Side-chain recognition at the cyanophage Pam3 baseplate plug gp18

A binder for the gp18 domain-containing plug protein of the cyanophage Pam3 baseplate had to satisfy two kinds of chemistry at once. The site combined backbone groups available for hydrogen bonding with nonpolar side chains, and acidic residues lay among them. All structures and binding effects described here were computed, and none came from measurement.

Target sequence: MNLQEIPLTPNNQHFSITLAGQLLNMRIIWRDAAGWVMDLMNSADEVLISGAPLVPGVDLLAQYKHLGIKGALVVAVENTAEQYPSKTNLGLASHLYFIPESP

Starting 83-residue minibinder: KEEIELKELDEEIVEKYREEIENKYKTKEEVEEYIKEVAKSGSEEERIILQILYALWLQKNDPEAYEEYVREQRRAWEEGANN

Modelled complex:
């Protein structure tokens, strides 16, 4: 089993990433009422997932298996006073992982 | 425009804990007890690995417990992130 961290920073960010051999674009944005949210786009920037909140322990792809991205996206948090991705802890004490599907 | 490279966690450590969780225990309670024991003296990397492995194990082996776990995580997240 391969656990792959997507290295984030505590900033709004937009980048290219390859997940299970599929080239995608990802956007992470802080929303006042919603916290950190993820948008996922194909390589042509067409939106596949919009506004998925970074909830720890949840497979962010669970409702999107029809997209053919072979794996899970899971947020994990370090044992600190904040047990969630706060505005300042993203990529520091909170982390995003991709877990490719095993054959 | 920037490209992000993924950083792999130590596969040897991941497989050690995955094999223990999948092969030695049958119930959610047994897996939780194992994780508590490892967490007492584990590194932050080990605690992160166990957090992920637990979520995946629930999703695979006890889907009803996983749905409860997801609801609890969402509730806690809403209280923490919005407060």
């Amino acid at each position: 089993m391969n656990l792959q961290e997507i290295p984030l920073t505590p900033n709004n960010q937009h980048f290219s990433i390859t997940l299970a051999g599929q080239l995608l674009n990802m956007r992470i944005i802080w929303r006042d009422a919603a916290g950190w949210v993820m948008d996922l786009m194909n390589s042509a920037d067409e939106v596949l997932i919009s506004g998925a909140p970074l909830v720890p322990g949840v497979d962010l792809l669970a409702q999107y298996k029809h997209l053919g991205i072979k794996g899970a996206l899971v947020v994990a948090v370090e044992n600190t006073a904040e047990q969630y991705p706060s505005k300042t802890n993203l990529g520091l004490a909170s982390h995003l992982y991709f877990i490719p599907e095993s054959p | 425009k920037e490209e992000i490279e993924l950083k792999e966690l130590d596969e040897e450590i991941v497989e050690k804990y995955r094999e223990e969780i999948e092969n030695k225990y049958k119930t959610k309670e047994e897996v939780e007890e194992y994780i508590k024991e490892v967490a007492k003296s584990g590194s932050e990397e080990e605690r992160i690995i166990l957090q992920i492995l637990y979520a995946l194990w629930l999703q695979k082996n006890d889907p009803e417990a996983y749905e409860e776990y997801v609801r609890e995580q969402r509730r806690a997240w809403e209280e923490g992130a919005n407060n």

The binder laid its extended N-terminus along the target and brought helices 1, 3 and 4 against the neighboring surface. Each variant was made from, and compared with, the working design, meaning the best so far. Substitutions always refer to the binder.

The first variant combined L56M and Y66F. L56, in helix 3, lay against target M1 and I99, and Y66, in helix 4, hydrogen-bonded to the backbone of target D59. Predicted binding deteriorated sharply. Methionine kept both partners, but phenylalanine, lacking a hydroxyl, lost the bond. That loss was a plausible cause, though methionine's greater flexibility may have contributed.

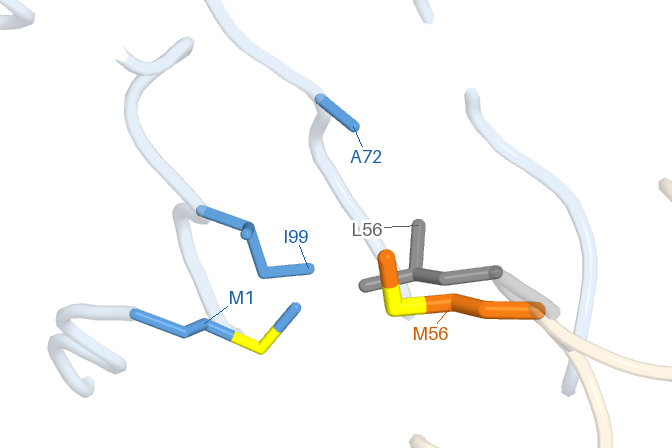
L56M beside target M1, A72 and I99, with the old side chain gray, the new one orange and target residues blue. Here and below, any dashes link polar atoms that lie close in one sampled model; the discussion ignores those that don't recur across predictions.

K7R and I52L came next. K7 paired with the backbone of target E5 and touched target P7, while I52, in helix 3, met target L3, A76, Y97 and I99. The computed effect was unfavorable. Arginine added a salt bridge to target E5, but leucine exchanged target A76 and I99 for V74, and binder L53 and L56 left target M1. Isoleucine's branching probably suited this surface better.

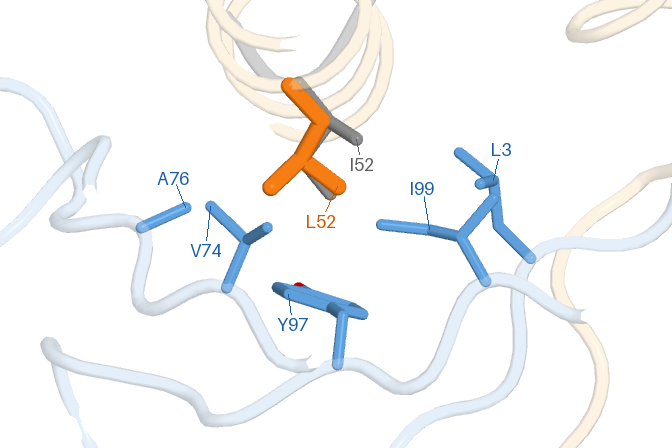
I52L with target L3, V74, A76, Y97 and I99.

R74Y and A76R altered helix 4, where R74 touched target V55 and A76 had no lasting partner. This variant was predicted to bind better and became the working design. Tyrosine covered target V55 and V58, arginine grazed target Q83, and binder W77 gained a hydrogen bond to the backbone of target A34. An aromatic ring over two valines seemed the likelier source of the gain.

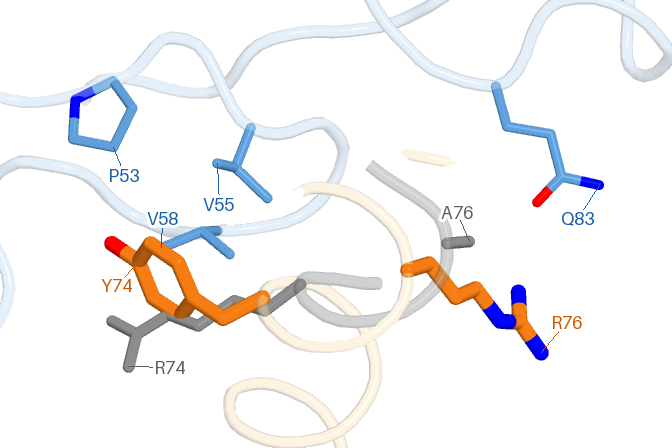
R74Y and A76R with target P53, V55, V58 and Q83.

L9F and L56F replaced the leucines resting on target L3 and Y97 and on target M1 and I99, respectively. The modelled interface became much weaker. Both rings kept those partners, and F56 reached target A72, but binder V14 and Q51 lost packing, suggesting that the added bulk displaced neighbors.

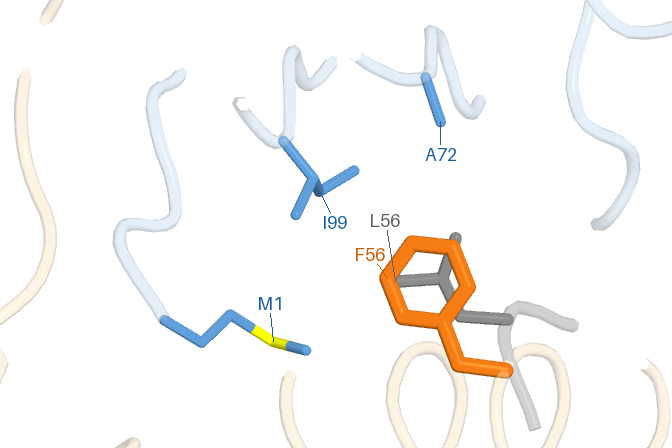
L56F with target M1, A72 and I99.

E8I and R18H changed a loop residue hydrogen-bonded to target N2 and a helix 1 residue lying on target M1. The result was a comparable predicted binder. Isoleucine gave up the bond, but binder E11 formed one to the same asparagine, perhaps compensating, and histidine still covered the methionine.

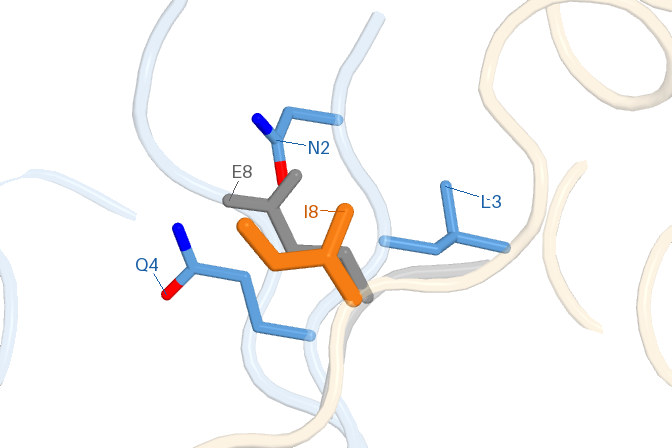
E8I with target N2, L3 and Q4.

E8I was then paired with E11P, in helix 1, where E11 had only brushed target M1 and N2. Predicted binding persisted unchanged. Neither new residue bonded to target N2, and binder E15 lost its bond to the backbone of target M1, so these polar contacts appeared dispensable.

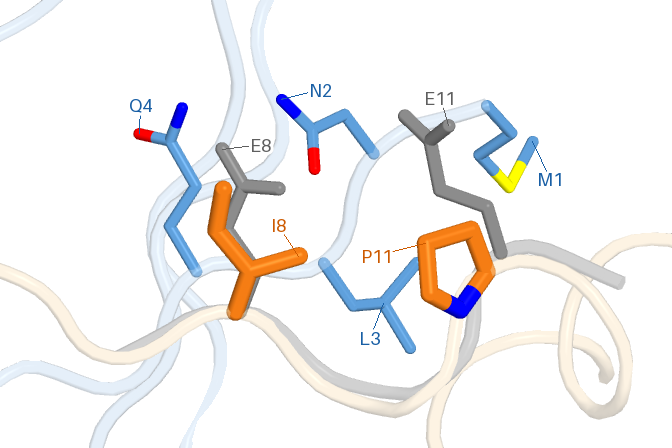
E8I and E11P with target M1, N2, L3 and Q4.

E44D and R76L altered a helix 3 glutamate close to the like-charged target E78 and the arginine skimming target Q83. The computed effect was essentially null. Aspartate preserved the opposition of negative charges, and leucine touched the glutamine just as lightly, suggesting that position 76 did not need arginine.

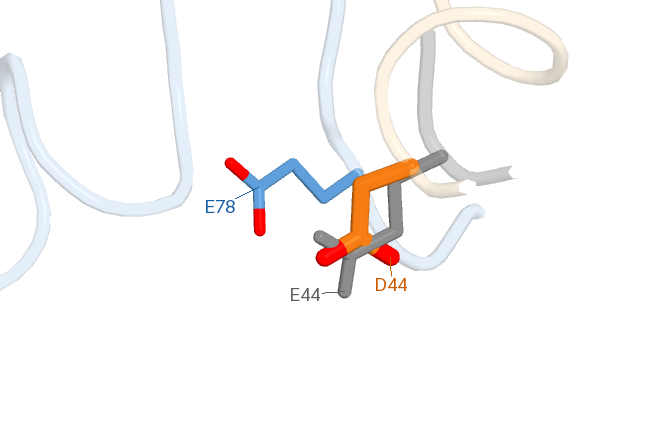
E44D with target E78.

E15W and G80W replaced a helix 1 glutamate bonded to the backbone of target M1 and a helix 4 glycine whose backbone bonded to target Y84. The variant was expected to bind about equally well. W15 had no stable partner, while W80 spread over target Y84, P85 and S86. New packing may have offset the lost bonds.

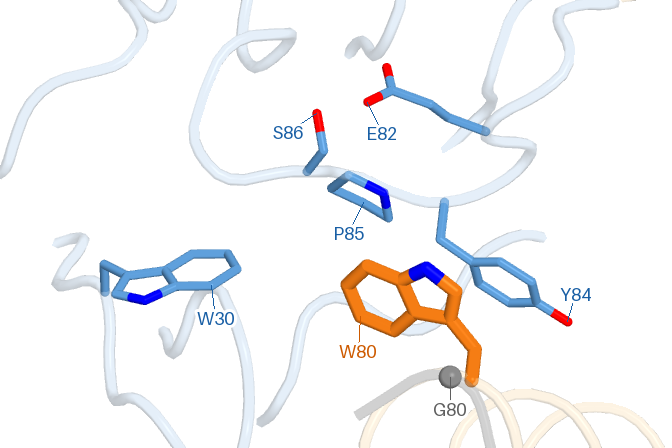
G80W with target W30, E82, Y84, P85 and S86.

L53F and G80M changed a helix 3 leucine touching target M1 and the same glycine. The modelled interface became neither stronger nor weaker. Phenylalanine added target L3 and methionine lay on target Y84, but binder V14 and L56 lost target M1. Packing seemed to have been merely redistributed.

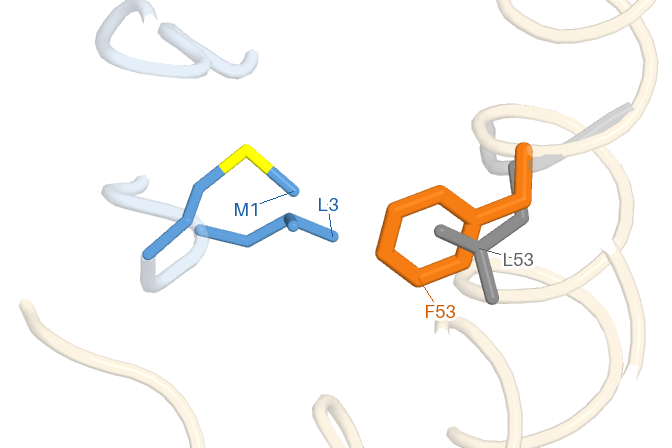
L53F with target M1 and L3.

E2D and E8Q modified the extended segment, where E2 paired with the backbone of target S16 and E8 bonded to target N2. The outcome was a similar predicted binder. Both interactions survived, as suited a backbone bond and an amide able to replace a carboxylate in hydrogen bonding.

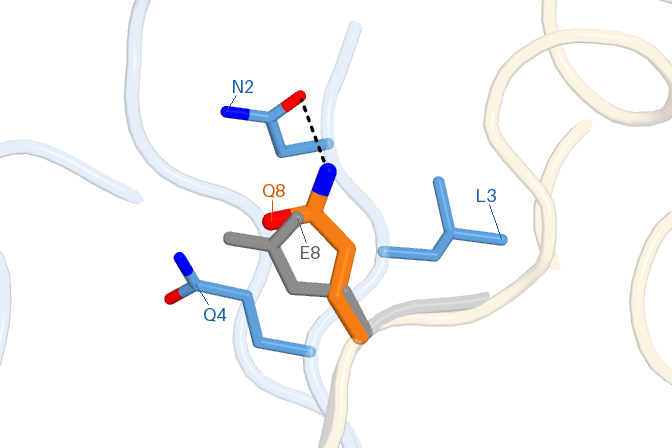
E8Q with target N2, L3 and Q4.

K1E and E11K reversed two charges. K1 lay on target H14, F15 and N25 and formed a salt bridge with target D45, while E11 was peripheral. Predicted binding held level. E1 traded those contacts for a hydrogen bond to target S16, and K11 grazed target N2. A salt bridge at a probably mobile terminus may have been worth little.

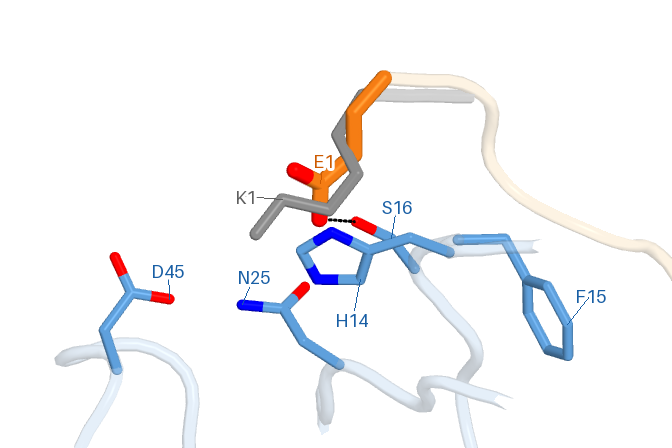
K1E with target H14, F15, S16, N25 and D45.

V14I and R76E changed the helix 1 valine against target M1 and L3 and the arginine near target Q83. The computed effect was unfavorable. Isoleucine kept both partners, glutamate found none, and helix 3 lost packing against target E78 and G57. Either extra bulk or another acid near an acidic target could have been responsible.

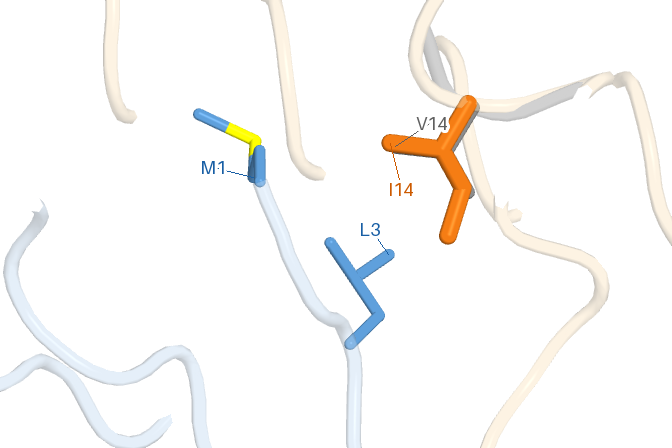
V14I with target M1 and L3.

E3W accompanied E44D, replacing glutamates that touched target S16 and E78, respectively. The variant was predicted to bind about as well as the working design. Tryptophan reached target L23, perhaps too exposed a contact to matter, and aspartate again retained the like charge.

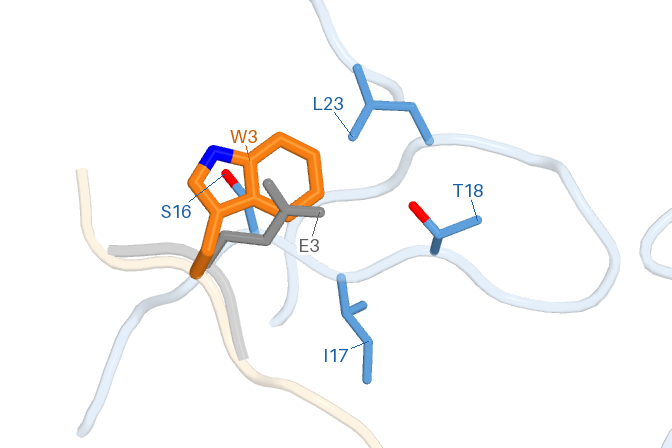
E3W with target S16, I17, T18 and L23.

E44Y and I48Y altered helix 3, at the glutamate beside target E78 and the isoleucine against target A76, E78, H95 and Y97. The modelled interface became weaker. Y44 removed the like charge and Y48 added a hydrogen bond to target Y97, yet binder Q51 lost target A76 and binder V14 lost target M1. The rings may have shifted the binder's seating.

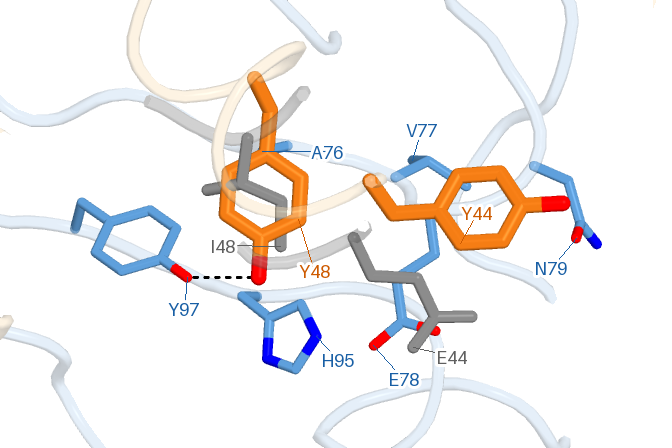
I48Y and E44Y with target A76, V77, E78, N79, H95 and Y97.

E3Q and E8D changed the glutamates touching target S16 and N2. The product was a comparable predicted binder. Glutamine stayed on the serine, and the shorter aspartate bonded to target Q4 instead. Hydrogen bonds elsewhere were both gained and lost, possibly cancelling.

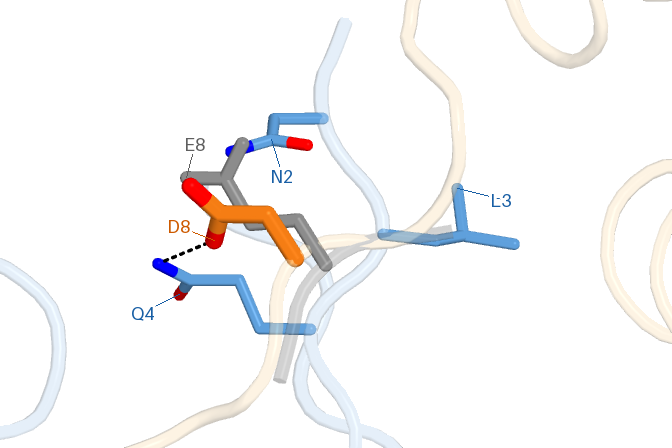
E8D with target N2, L3 and Q4.

E5I and E44A replaced a loop glutamate barely reaching target P7 and the glutamate beside target E78. Predicted binding improved, and both were carried forward. Isoleucine remained marginal, whereas alanine touched target E78 without repelling it, and binder R47 bonded to that residue's backbone. Removing the charge without adding bulk would fit the results with aspartate and tyrosine, although E5I could have contributed.

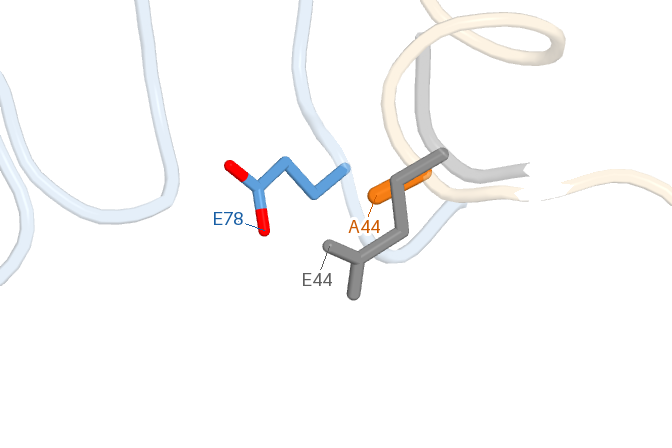
E44A with target E78.

A55V and Q73N changed a helix 3 alanine on target G57 and a helix 4 glutamine bonded to the backbone of target P56. The computed effect was favorable, and the pair entered the working design. Valine also reached target V74, as did binder I52, while asparagine bonded to the backbone of target G57. Fuller packing, the relocated bond or both could explain the gain.

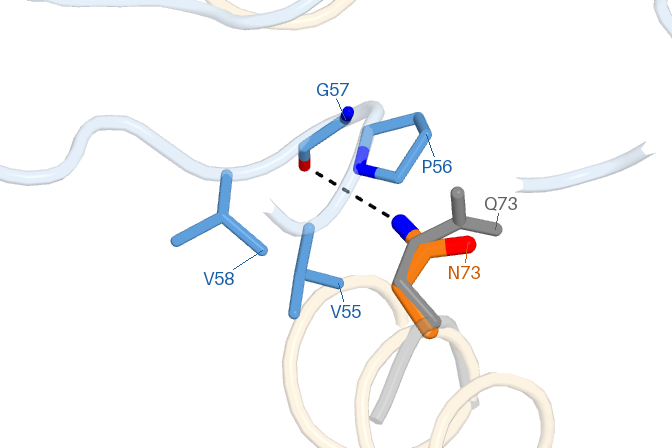
Q73N with target V55, P56, G57 and V58.

Q51L and Y74F each removed a polar group. Q51, in helix 3, touched target A76, V77 and T80 and bonded to the valine's backbone, while Y74 covered target V55 and V58. The variant was predicted to bind far worse. Leucine retained only target A76, whereas phenylalanine kept its partners and added target P53. Loss of the glutamine's bond and packing was the likelier cause.

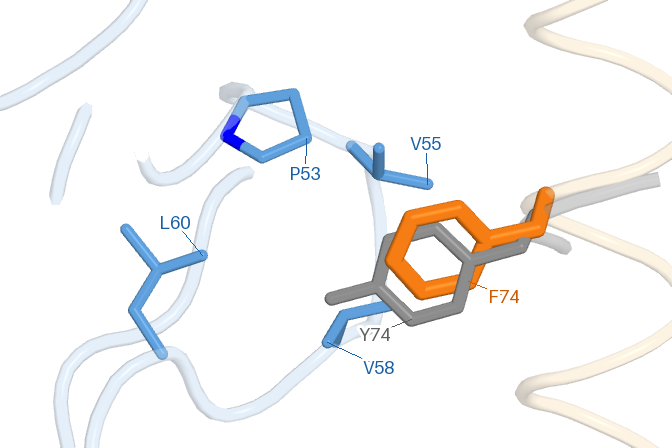
Y74F with target P53, V55, V58 and L60.

The best design overall carried E5I, E44A, A55V, Q73N, R74Y and A76R. It was predicted to bind far better than the starting design, with a confidently modelled interface.

Final sequence: KEEIILKELDEEIVEKYREEIENKYKTKEEVEEYIKEVAKSGSAEERIILQILYVLWLQKNDPEAYEEYVRENYRRWEEGANN

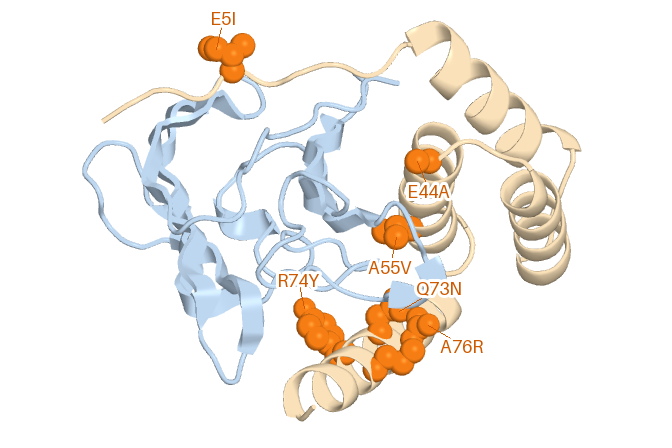
The final complex, with the target pale blue, the binder pale orange and side chains differing from the start as orange spheres.

The predictions favored a binder that paired its extended backbone with target L3, E5 and S16 and covered the nonpolar surface around target M1, L3, Y97 and I99 with aliphatic side chains: L9, V14, I48, I52 and L56. They also favored valine at binder position 55, a small uncharged residue at 44, tyrosine at 74 over the target's valines, and polar groups on Q51, Y66 and N73 directed at target backbone. Binder positions 1, 2, 3, 8, 11, 15 and 80 tolerated the changes tried. Because substitutions came in pairs, individual assignments remained inferences, but the predictions argued against aromatic bulk at 9, 48 and 56, an acid facing target E78, and removing the hydrogen-bonding groups at 51 and 66.